The target is a DUF1659 domain-containing protein from Clostridium.

Target sequence: MINAIKKSSAVILTYKVGVDKKGEDVFSSQRFSKVNKAATEEEIYNFAKAMENLLAYPLYEVKRAEDFSIVKA

Starting nanobody: QGQLVESGGGLVQPGGSLRLSCADAGDTFSIYIMAWYRQAPGKERELVARIFPLGYIEYADFVKGRFTISRDNAKSTLYLQMNSLKPEDTAMYYCARTDLDDPTPRYWGQGTRVTVSA

Predicted starting complex, target first:
Amino acid sequence: MINAIKKSSAVILTYKVGVDKKGEDVFSSQRFSKVNKAATEEEIYNFAKAMENLLAYPLYEVKRAEDFSIVKA
Amino acid sequence: QGQLVESGGGLVQPGGSLRLSCADAGDTFSIYIMAWYRQAPGKERELVARIFPLGYIEYADFVKGRFTISRDNAKSTLYLQMNSLKPEDTAMYYCARTDLDDPTPRYWGQGTRVTVSA
């Protein structure tokens, strides 16, 4: 049986940090690699909103990045 | 700002168990890295365990599976379940928290004493 086994999980938050001289949005991203593999999307979203409130920049995107190993059982 | 209050320490025989609690009165508990440290007489304060906002956990090598750190964000409470206690675990145990971008603890509780003796 071939399975995917989750090895790691990280969260990337992207914020709108300003507007350039041409009127185009400027973004900044922050990666959090210390994420429990079992963390739920609700927990991640709540963390992102708490970070948005602290940093006072509007969140643009919340991503979860995961690595998997493909294995034969 | 948030006040950290430890409880659950006491006197226990070797092999026994204790559960430490740390209540945080702050409203931002869920975004902090929370940790337990300990300090035995004449020794430096040392990390026991820490838990990241999204549940990643790190233990000191001496824990060797005997302790379990956990957090309850709804109750703003940090826990340390200590099993198979040994005399060398005798120390003051401190709850600590860090800022979001700084792994160095910035806030400490008053500590709770754990004594393991026959």
């Amino acid at each position: 049986m071939i399975n995917a086994i989750k090895k790691s999980s990280a969260v990337i938050l992207t914020y709108k940090v300003g507007v350039d001289k041409k009127g185009e949005d400027v973004f900044s991203s922050q990666r959090f690699s210390k994420v429990n593999k079992a963390a739920t999307e609700e927990e991640i979203y709540n963390f992102a909103k708490a970070m948005e409130n602290l940093l006072a920049y509007p969140l643009y995107e919340v991503k979860r990045a995961e690595d998997f190993s493909i294995v034969k059982a | 700002q948030g006040q950290l209050v430890e409880s659950g320490g006491g006197l226990v025989q070797p092999g026994g168990s204790l559960r430490l609690s740390c209540a945080d009165a702050g409203d931002t508990f869920s975004i902090y890295i929370m940790a337990w440290y300990r300090q035995a007489p004449g020794k430096e304060r040392e990390l026991v365990a820490r838990i990241f906002p999204l549940g990643y956990i790190e233990y000191a090598d001496f824990v060797k599976g005997r302790f379990t750190i956990s957090r309850d964000n709804a109750k703003s409470t940090l826990y340390l379940q200590m099993n198979s206690l040994k005399p060398e675990d005798t120390a003051m145990y401190y709850c600590a928290r860090t800022d979001l971008d700084d792994p160095t603890p910035r806030y400490w509780g008053q500590g709770t004493r754990v004594t393991v003796s026959a």

Every structure and outcome here comes from computational prediction, with nothing measured experimentally.

## Variant 1

We begin with nanobody mutations Ile31Val and Tyr56Ile, numbering each chain sequentially, and predicted binding is greatly reduced. In the starting design, Ile31 in CDR1 touches target Phe47 and Leu54, while Tyr56 in CDR2 lies against target Lys34 and Val35. Both side chains shrink, which may cost packing, but the variant cannot be placed reliably and we cannot separate their effects.

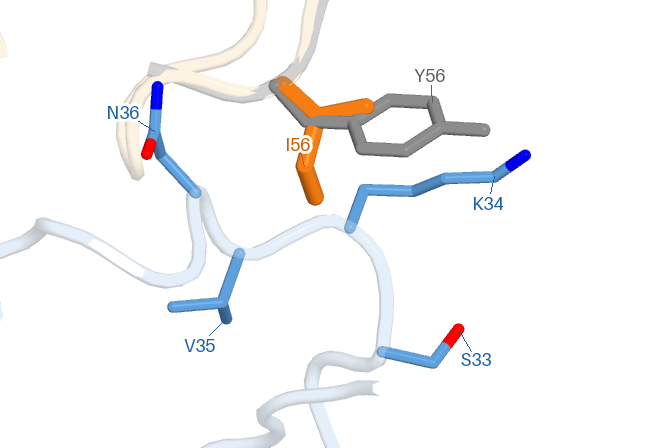
Tyr56Ile is overlaid on the starting pose, with the old side chain gray, the new one orange and target Ser33 to Asn36 blue. The close-ups each come from a single predicted structure, whose polar contacts are dashed; the discussion ignores those that don't recur across predictions.

## Variant 2

With Gly55Tyr, the modelled interface deteriorates sharply. The binder's Gly55 hydrogen-bonds through its backbone to target Asn36. Tyrosine could in principle keep that bond, so the contact alone does not explain why this variant finds no convincing pose.

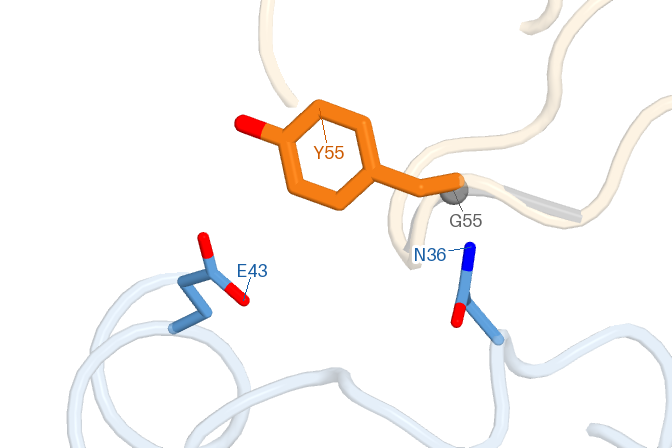
Gly55Tyr is superimposed on the starting pose beside target Asn36 and Glu43.

## Variant 3

Pro53Ser with Tyr56Ser is far inferior by the score. The binder's Pro53 rests on target Phe47, and its Tyr56 on target Lys34 and Val35. Two small polar serines plausibly offer less surface and a looser loop, and the docking becomes uncertain.

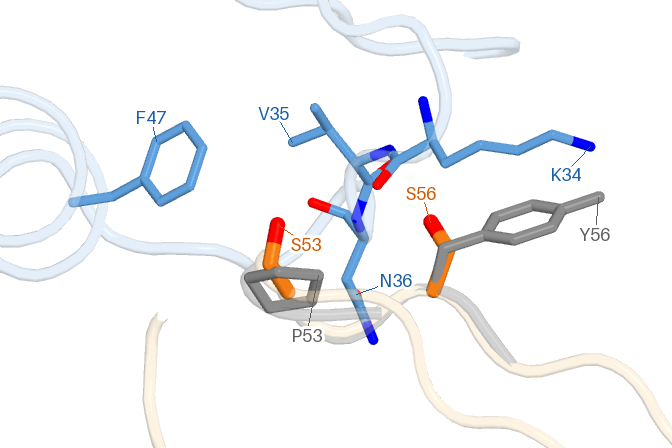
Pro53Ser and Tyr56Ser are laid onto the starting pose near target Lys34, Val35 and Phe47.

## Variant 4

Next come Phe52Trp and Leu100Tyr, and predicted binding is improved. At binder position 52, a broader ring maintains the contact with target Lys34. In CDR3, Leu100 touches target Met51 and Leu54, whereas its tyrosine replacement meets target Phe32 and Phe47 and hydrogen-bonds to the backbone of target Ser33. Added aromatic packing may help at either position, so neither gets sole credit. Both mutations enter the current lead.

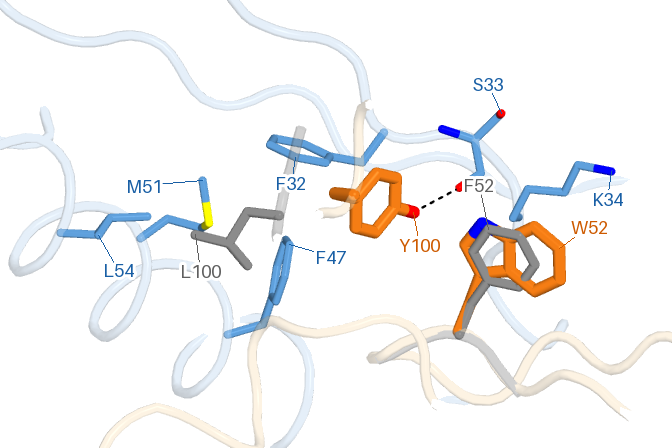
Phe52Trp and Leu100Tyr appear with target Phe32, Ser33, Lys34 and Phe47.

## Variant 5

Leu54Trp is predicted to diminish binding severely. The binder's Leu54 nestles among target Val11, Val35, Glu43, Ile44 and Phe47, and shares a backbone hydrogen bond with target Asn36. Tryptophan is probably too bulky for this mostly hydrophobic pocket, and no dependable pose emerges.

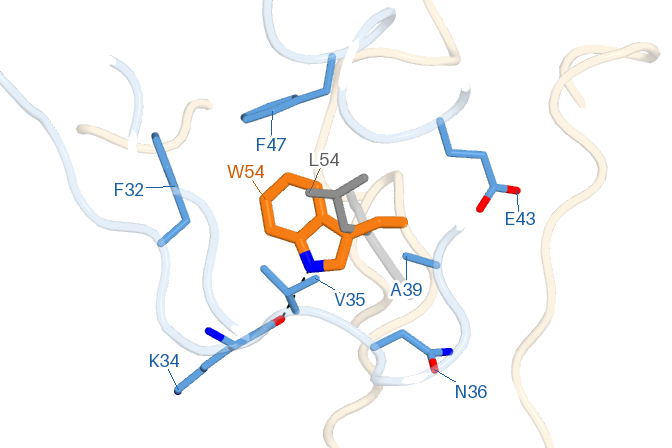
Leu54Trp is shown among target Val35, Asn36, Glu43 and Phe47.

## Variant 6

Combining Leu54Asn and Tyr56Thr gives a variant predicted to bind far more weakly. Its placement is unresolved, but asparagine would bring a polar amide into the leucine's greasy pocket, and threonine would remove a ring from beside target Lys34. Either could be responsible.

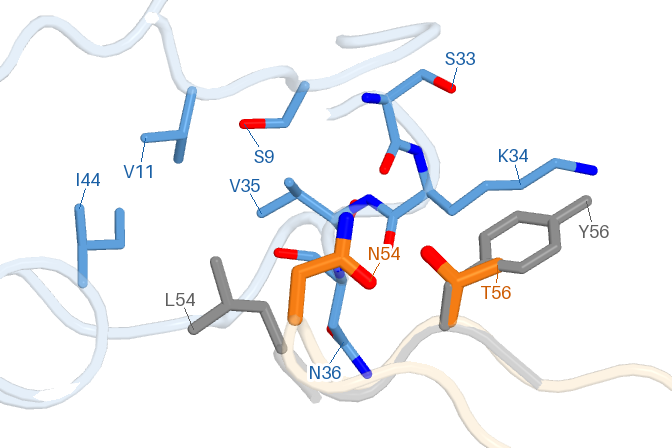
Leu54Asn and Tyr56Thr are overlaid on the current lead's pose near target Val11, Lys34, Val35 and Ile44.

## Variant 7

After Trp52Ser, predicted binding is greatly reduced. The binder's Trp52 lies against target Lys34, and with serine there is no reliable arrangement of the complex. Lysine has a long hydrocarbon stem, which an aromatic face presumably covers much better than serine can.

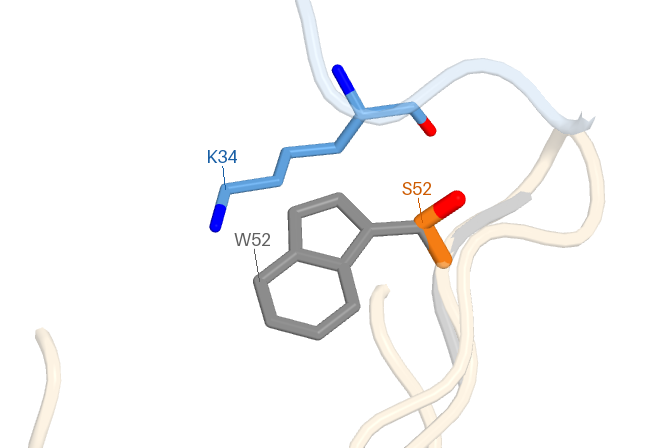
Trp52Ser is superimposed on the current lead's pose beside target Lys34.

## Variant 8

Pro53Ser and Tyr56Ser return, now on the current lead, and the modelled interface again deteriorates badly. The rings that meet target Phe47 and Lys34 are gone, along with any clear pose. The binder's Trp52 and Tyr100 evidently cannot compensate.

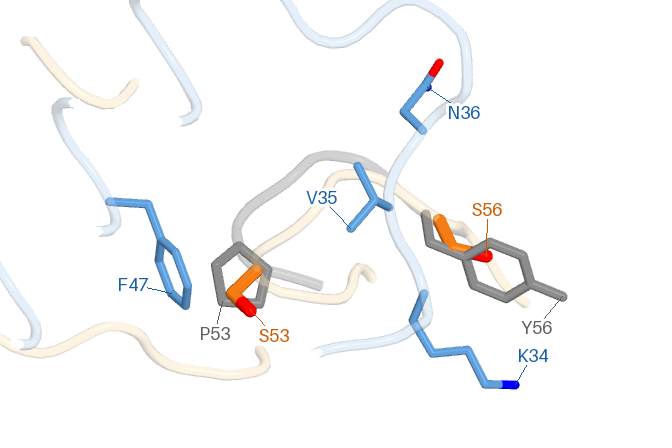
Pro53Ser and Tyr56Ser are laid onto the current lead's pose near target Lys34 and Phe47.

## Variant 9

Glu58Lys with Tyr100Thr is far inferior by the score. The binder's Glu58 forms a salt bridge with target Lys34, so reversing its charge may create repulsion. Threonine, meanwhile, removes the ring touching target Phe32 and Phe47 and probably cannot reach target Ser33. We have no trustworthy pose and cannot apportion the loss.

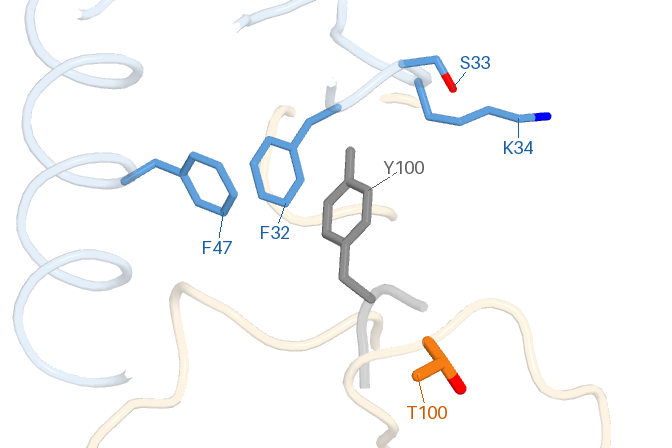
Tyr100Thr is overlaid on the current lead's pose near target Phe32, Ser33 and Phe47.

## Variant 10

Together, Ile31Tyr and Tyr100Trp are predicted to diminish binding greatly. In the current lead, Ile31 sits against target Phe47, Ala50, Met51 and Leu54, and the binder's Tyr100 also touches that phenylalanine. Enlarging both might crowd this patch, although the docking is too uncertain to tell.

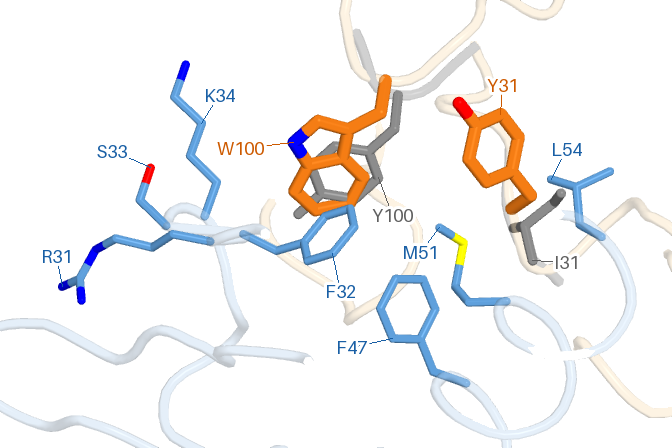
Ile31Tyr and Tyr100Trp appear with target Phe32, Phe47, Met51 and Leu54.

## Variant 11

Now we take Tyr56Ile alone, and the nanobody is predicted to bind far more weakly. Replacing the tyrosine beside target Lys34 is enough to unsettle the whole pose. Hydrophobicity seems insufficient here, perhaps because a branched side chain cannot lie along the lysine as a flat ring does.

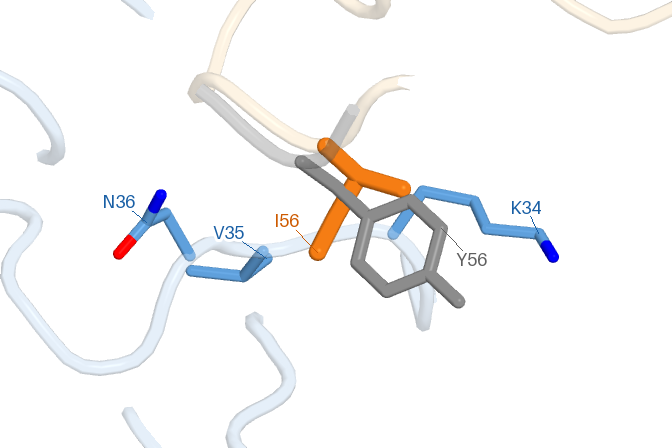
Tyr56Ile is shown beside target Lys34, Val35 and Asn36.

## Variant 12

With Tyr56Gln, predicted binding is reduced, though less drastically than with isoleucine. Glutamine still touches target Lys34, but the binder's Glu58 loses its salt bridge to that residue. We can infer that the tyrosine may help hold the lysine in place for its charged partner.

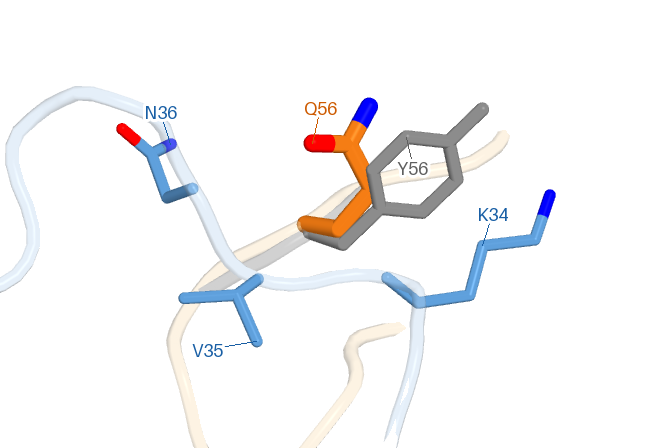
Tyr56Gln is drawn with target Lys34, Val35 and Asn36.

## Variant 13

Ile31Tyr on its own is inferior by the score. The tyrosine retains contact with target Met51 and Leu54 but gives up target Phe47 and Ala50. A compact aliphatic side chain appears to fit this helical surface better than a long aromatic one.

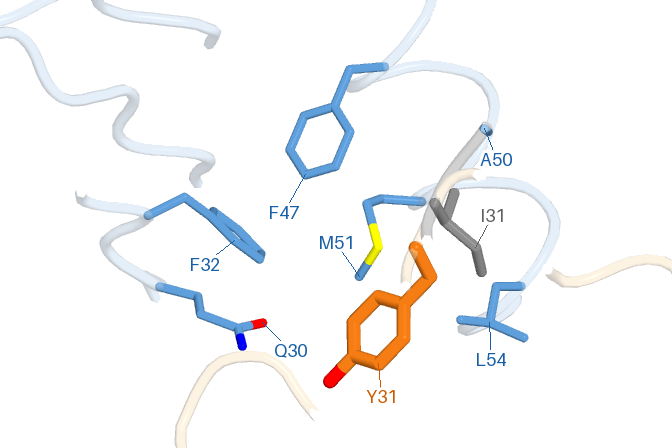
Ile31Tyr appears near target Phe47, Ala50, Met51 and Leu54.

## Variant 14

We revisit Gly55Tyr, and this time the modelled interface improves. The backbone hydrogen bond to target Asn36 survives, and the new ring adds packing against target Asn36 and Glu43, a likely source of the gain. Tyr55 joins the current lead.

Recall that this mutation is strongly unfavorable in the starting design, which lacks only Trp52 and Tyr100. Its effect depends on that background, though the contacts do not show why.

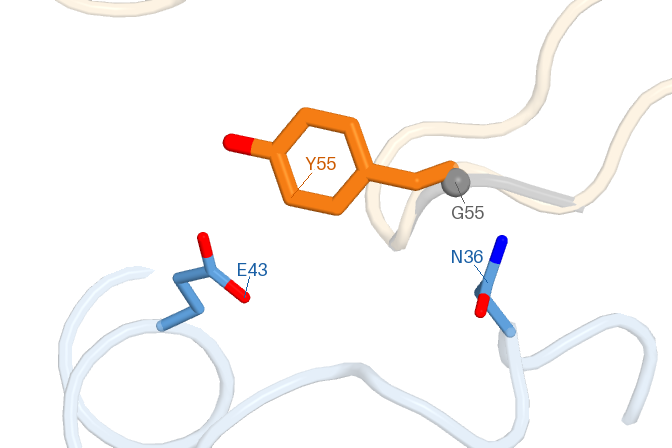
Gly55Tyr is shown with target Asn36 and Glu43.

## Variant 15

Tyr100Arg leaves predicted binding essentially unchanged. In the new current lead, Tyr100 has no consistent target contact. Arginine reaches target Met51 and Leu54, presumably with its hydrocarbon stem, while the binder's Leu54 loses touch with target Glu43. These shifts may offset each other, and tyrosine stays.

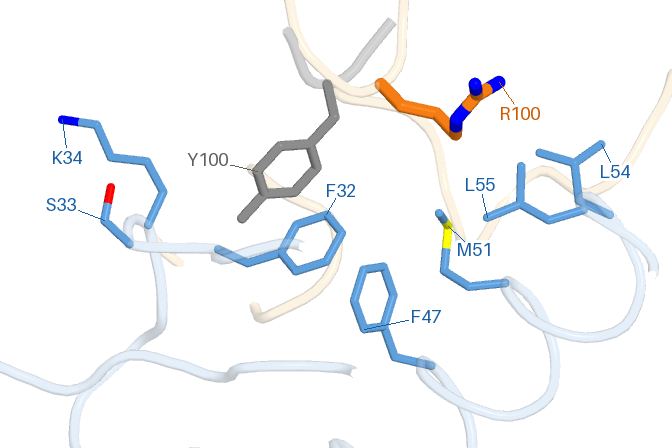
Tyr100Arg is drawn near target Phe32, Phe47, Met51 and Leu54.

## Variant 16

Ile31Leu is about level by the score. Leucine covers target Phe47, Ala50, Met51 and Leu54 just as isoleucine does, and the binder's Tyr100 picks up a contact with target Phe47. Similar size and hydrophobicity seem to serve equally well, and the current lead keeps Ile31.

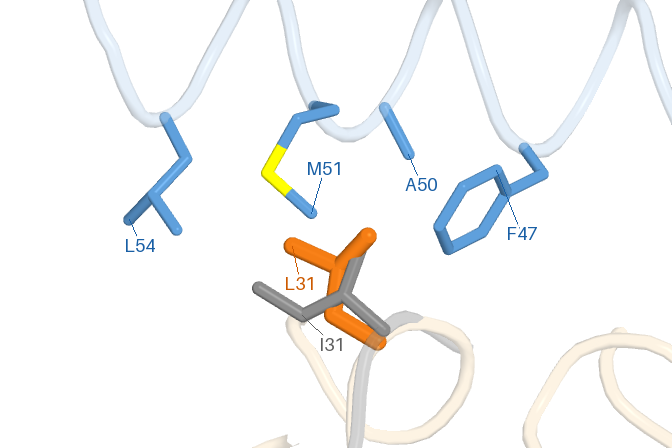
Ile31Leu appears with target Phe47, Ala50, Met51 and Leu54.

## Variant 17

With Trp52Asp and Tyr100Met, the modelled interface deteriorates severely. Aspartate might attract target Lys34, but it lacks tryptophan's broad face, and no credible pose results. Since the binder's Tyr100 has no persistent contact to lose, position 52 is the likelier cause, although this pair cannot prove it.

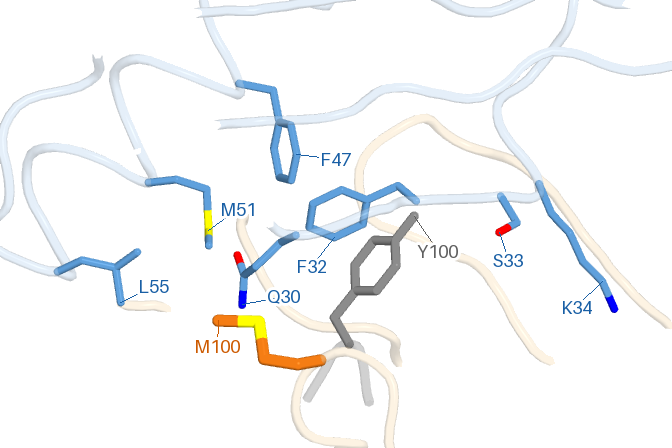
Tyr100Met is shown near target Gln30, Phe32, Phe47 and Met51.

## Variant 18

The Leu54Pro variant is predicted to bind far more weakly. Proline would fill less of the pocket around target Val11, Val35 and Ile44. It also constrains the backbone and has no amide hydrogen, which could disrupt the pairing with target Asn36. Without a reliable pose, both remain inferences.

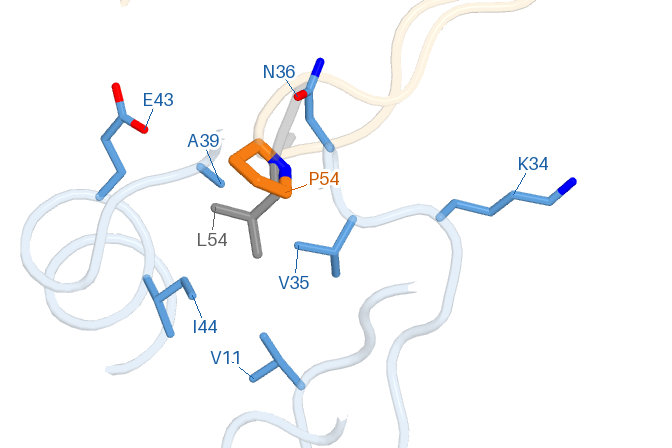
Leu54Pro is laid onto the current lead's pose among target Val11, Val35, Asn36 and Ile44.

## Variant 19

Thr98Ser is predicted to boost binding. Neither residue at this CDR3 position makes a lasting target contact. Elsewhere, the binder's Tyr100 gains a hydrogen bond to target Gln30, while the binder's Leu54 loses contact with target Glu43. The effect looks indirect: removing a methyl group may let the loop settle differently. Ser98 is carried forward.

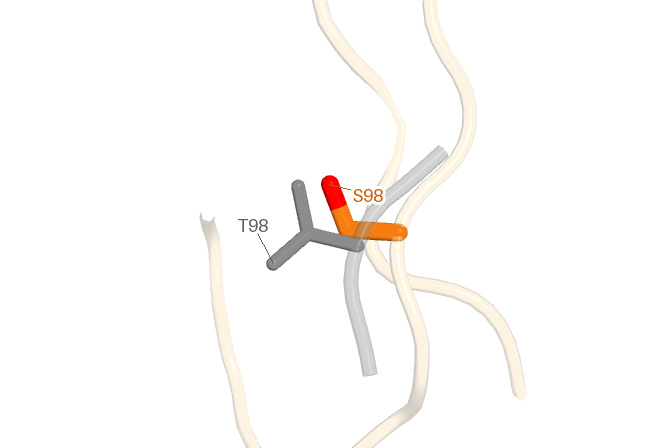
Thr98Ser is shown with no target residue close enough to draw.

## What this target wants

The best design overall carries Phe52Trp, Gly55Tyr, Thr98Ser and Leu100Tyr. It is far superior to the start by the score, and its interface is predicted with moderate confidence.

Final sequence: QGQLVESGGGLVQPGGSLRLSCADAGDTFSIYIMAWYRQAPGKERELVARIWPLYYIEYADFVKGRFTISRDNAKSTLYLQMNSLKPEDTAMYYCARSDYDDPTPRYWGQGTRVTVSA

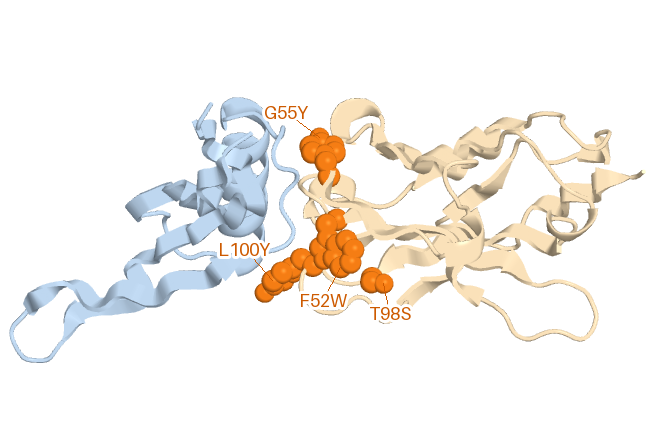
The whole final complex has the target pale blue, the binder pale orange and the side chains that differ from the start as orange spheres.

The predictions favor an interface built around CDR2. At binder position 54 they favor leucine, fitted among target Val11, Val35, Ile44 and Phe47, with its backbone bonded to target Asn36. Target Lys34 is best served by aromatic rings at binder positions 52 and 56 and a glutamate at 58. The binder's Pro53 rests on target Phe47, and its Tyr55 adds useful packing once Trp52 and Tyr100 are present.

In CDR1, isoleucine or leucine at 31 suits the target's hydrophobic helix. In CDR3, serine is preferred to threonine at 98, and Tyr100 finishes against target Phe32, Met51 and Leu54, hydrogen-bonded to target Gln30. That tyrosine's contacts vary between designs, and arginine does about as well in one background.

The predictions disfavor tryptophan or proline at binder position 54, serine at 52, isoleucine or glutamine at 56, and tyrosine at 31. Serine at 53, asparagine at 54 and lysine at 58 also look risky, though we see them only alongside other mutations.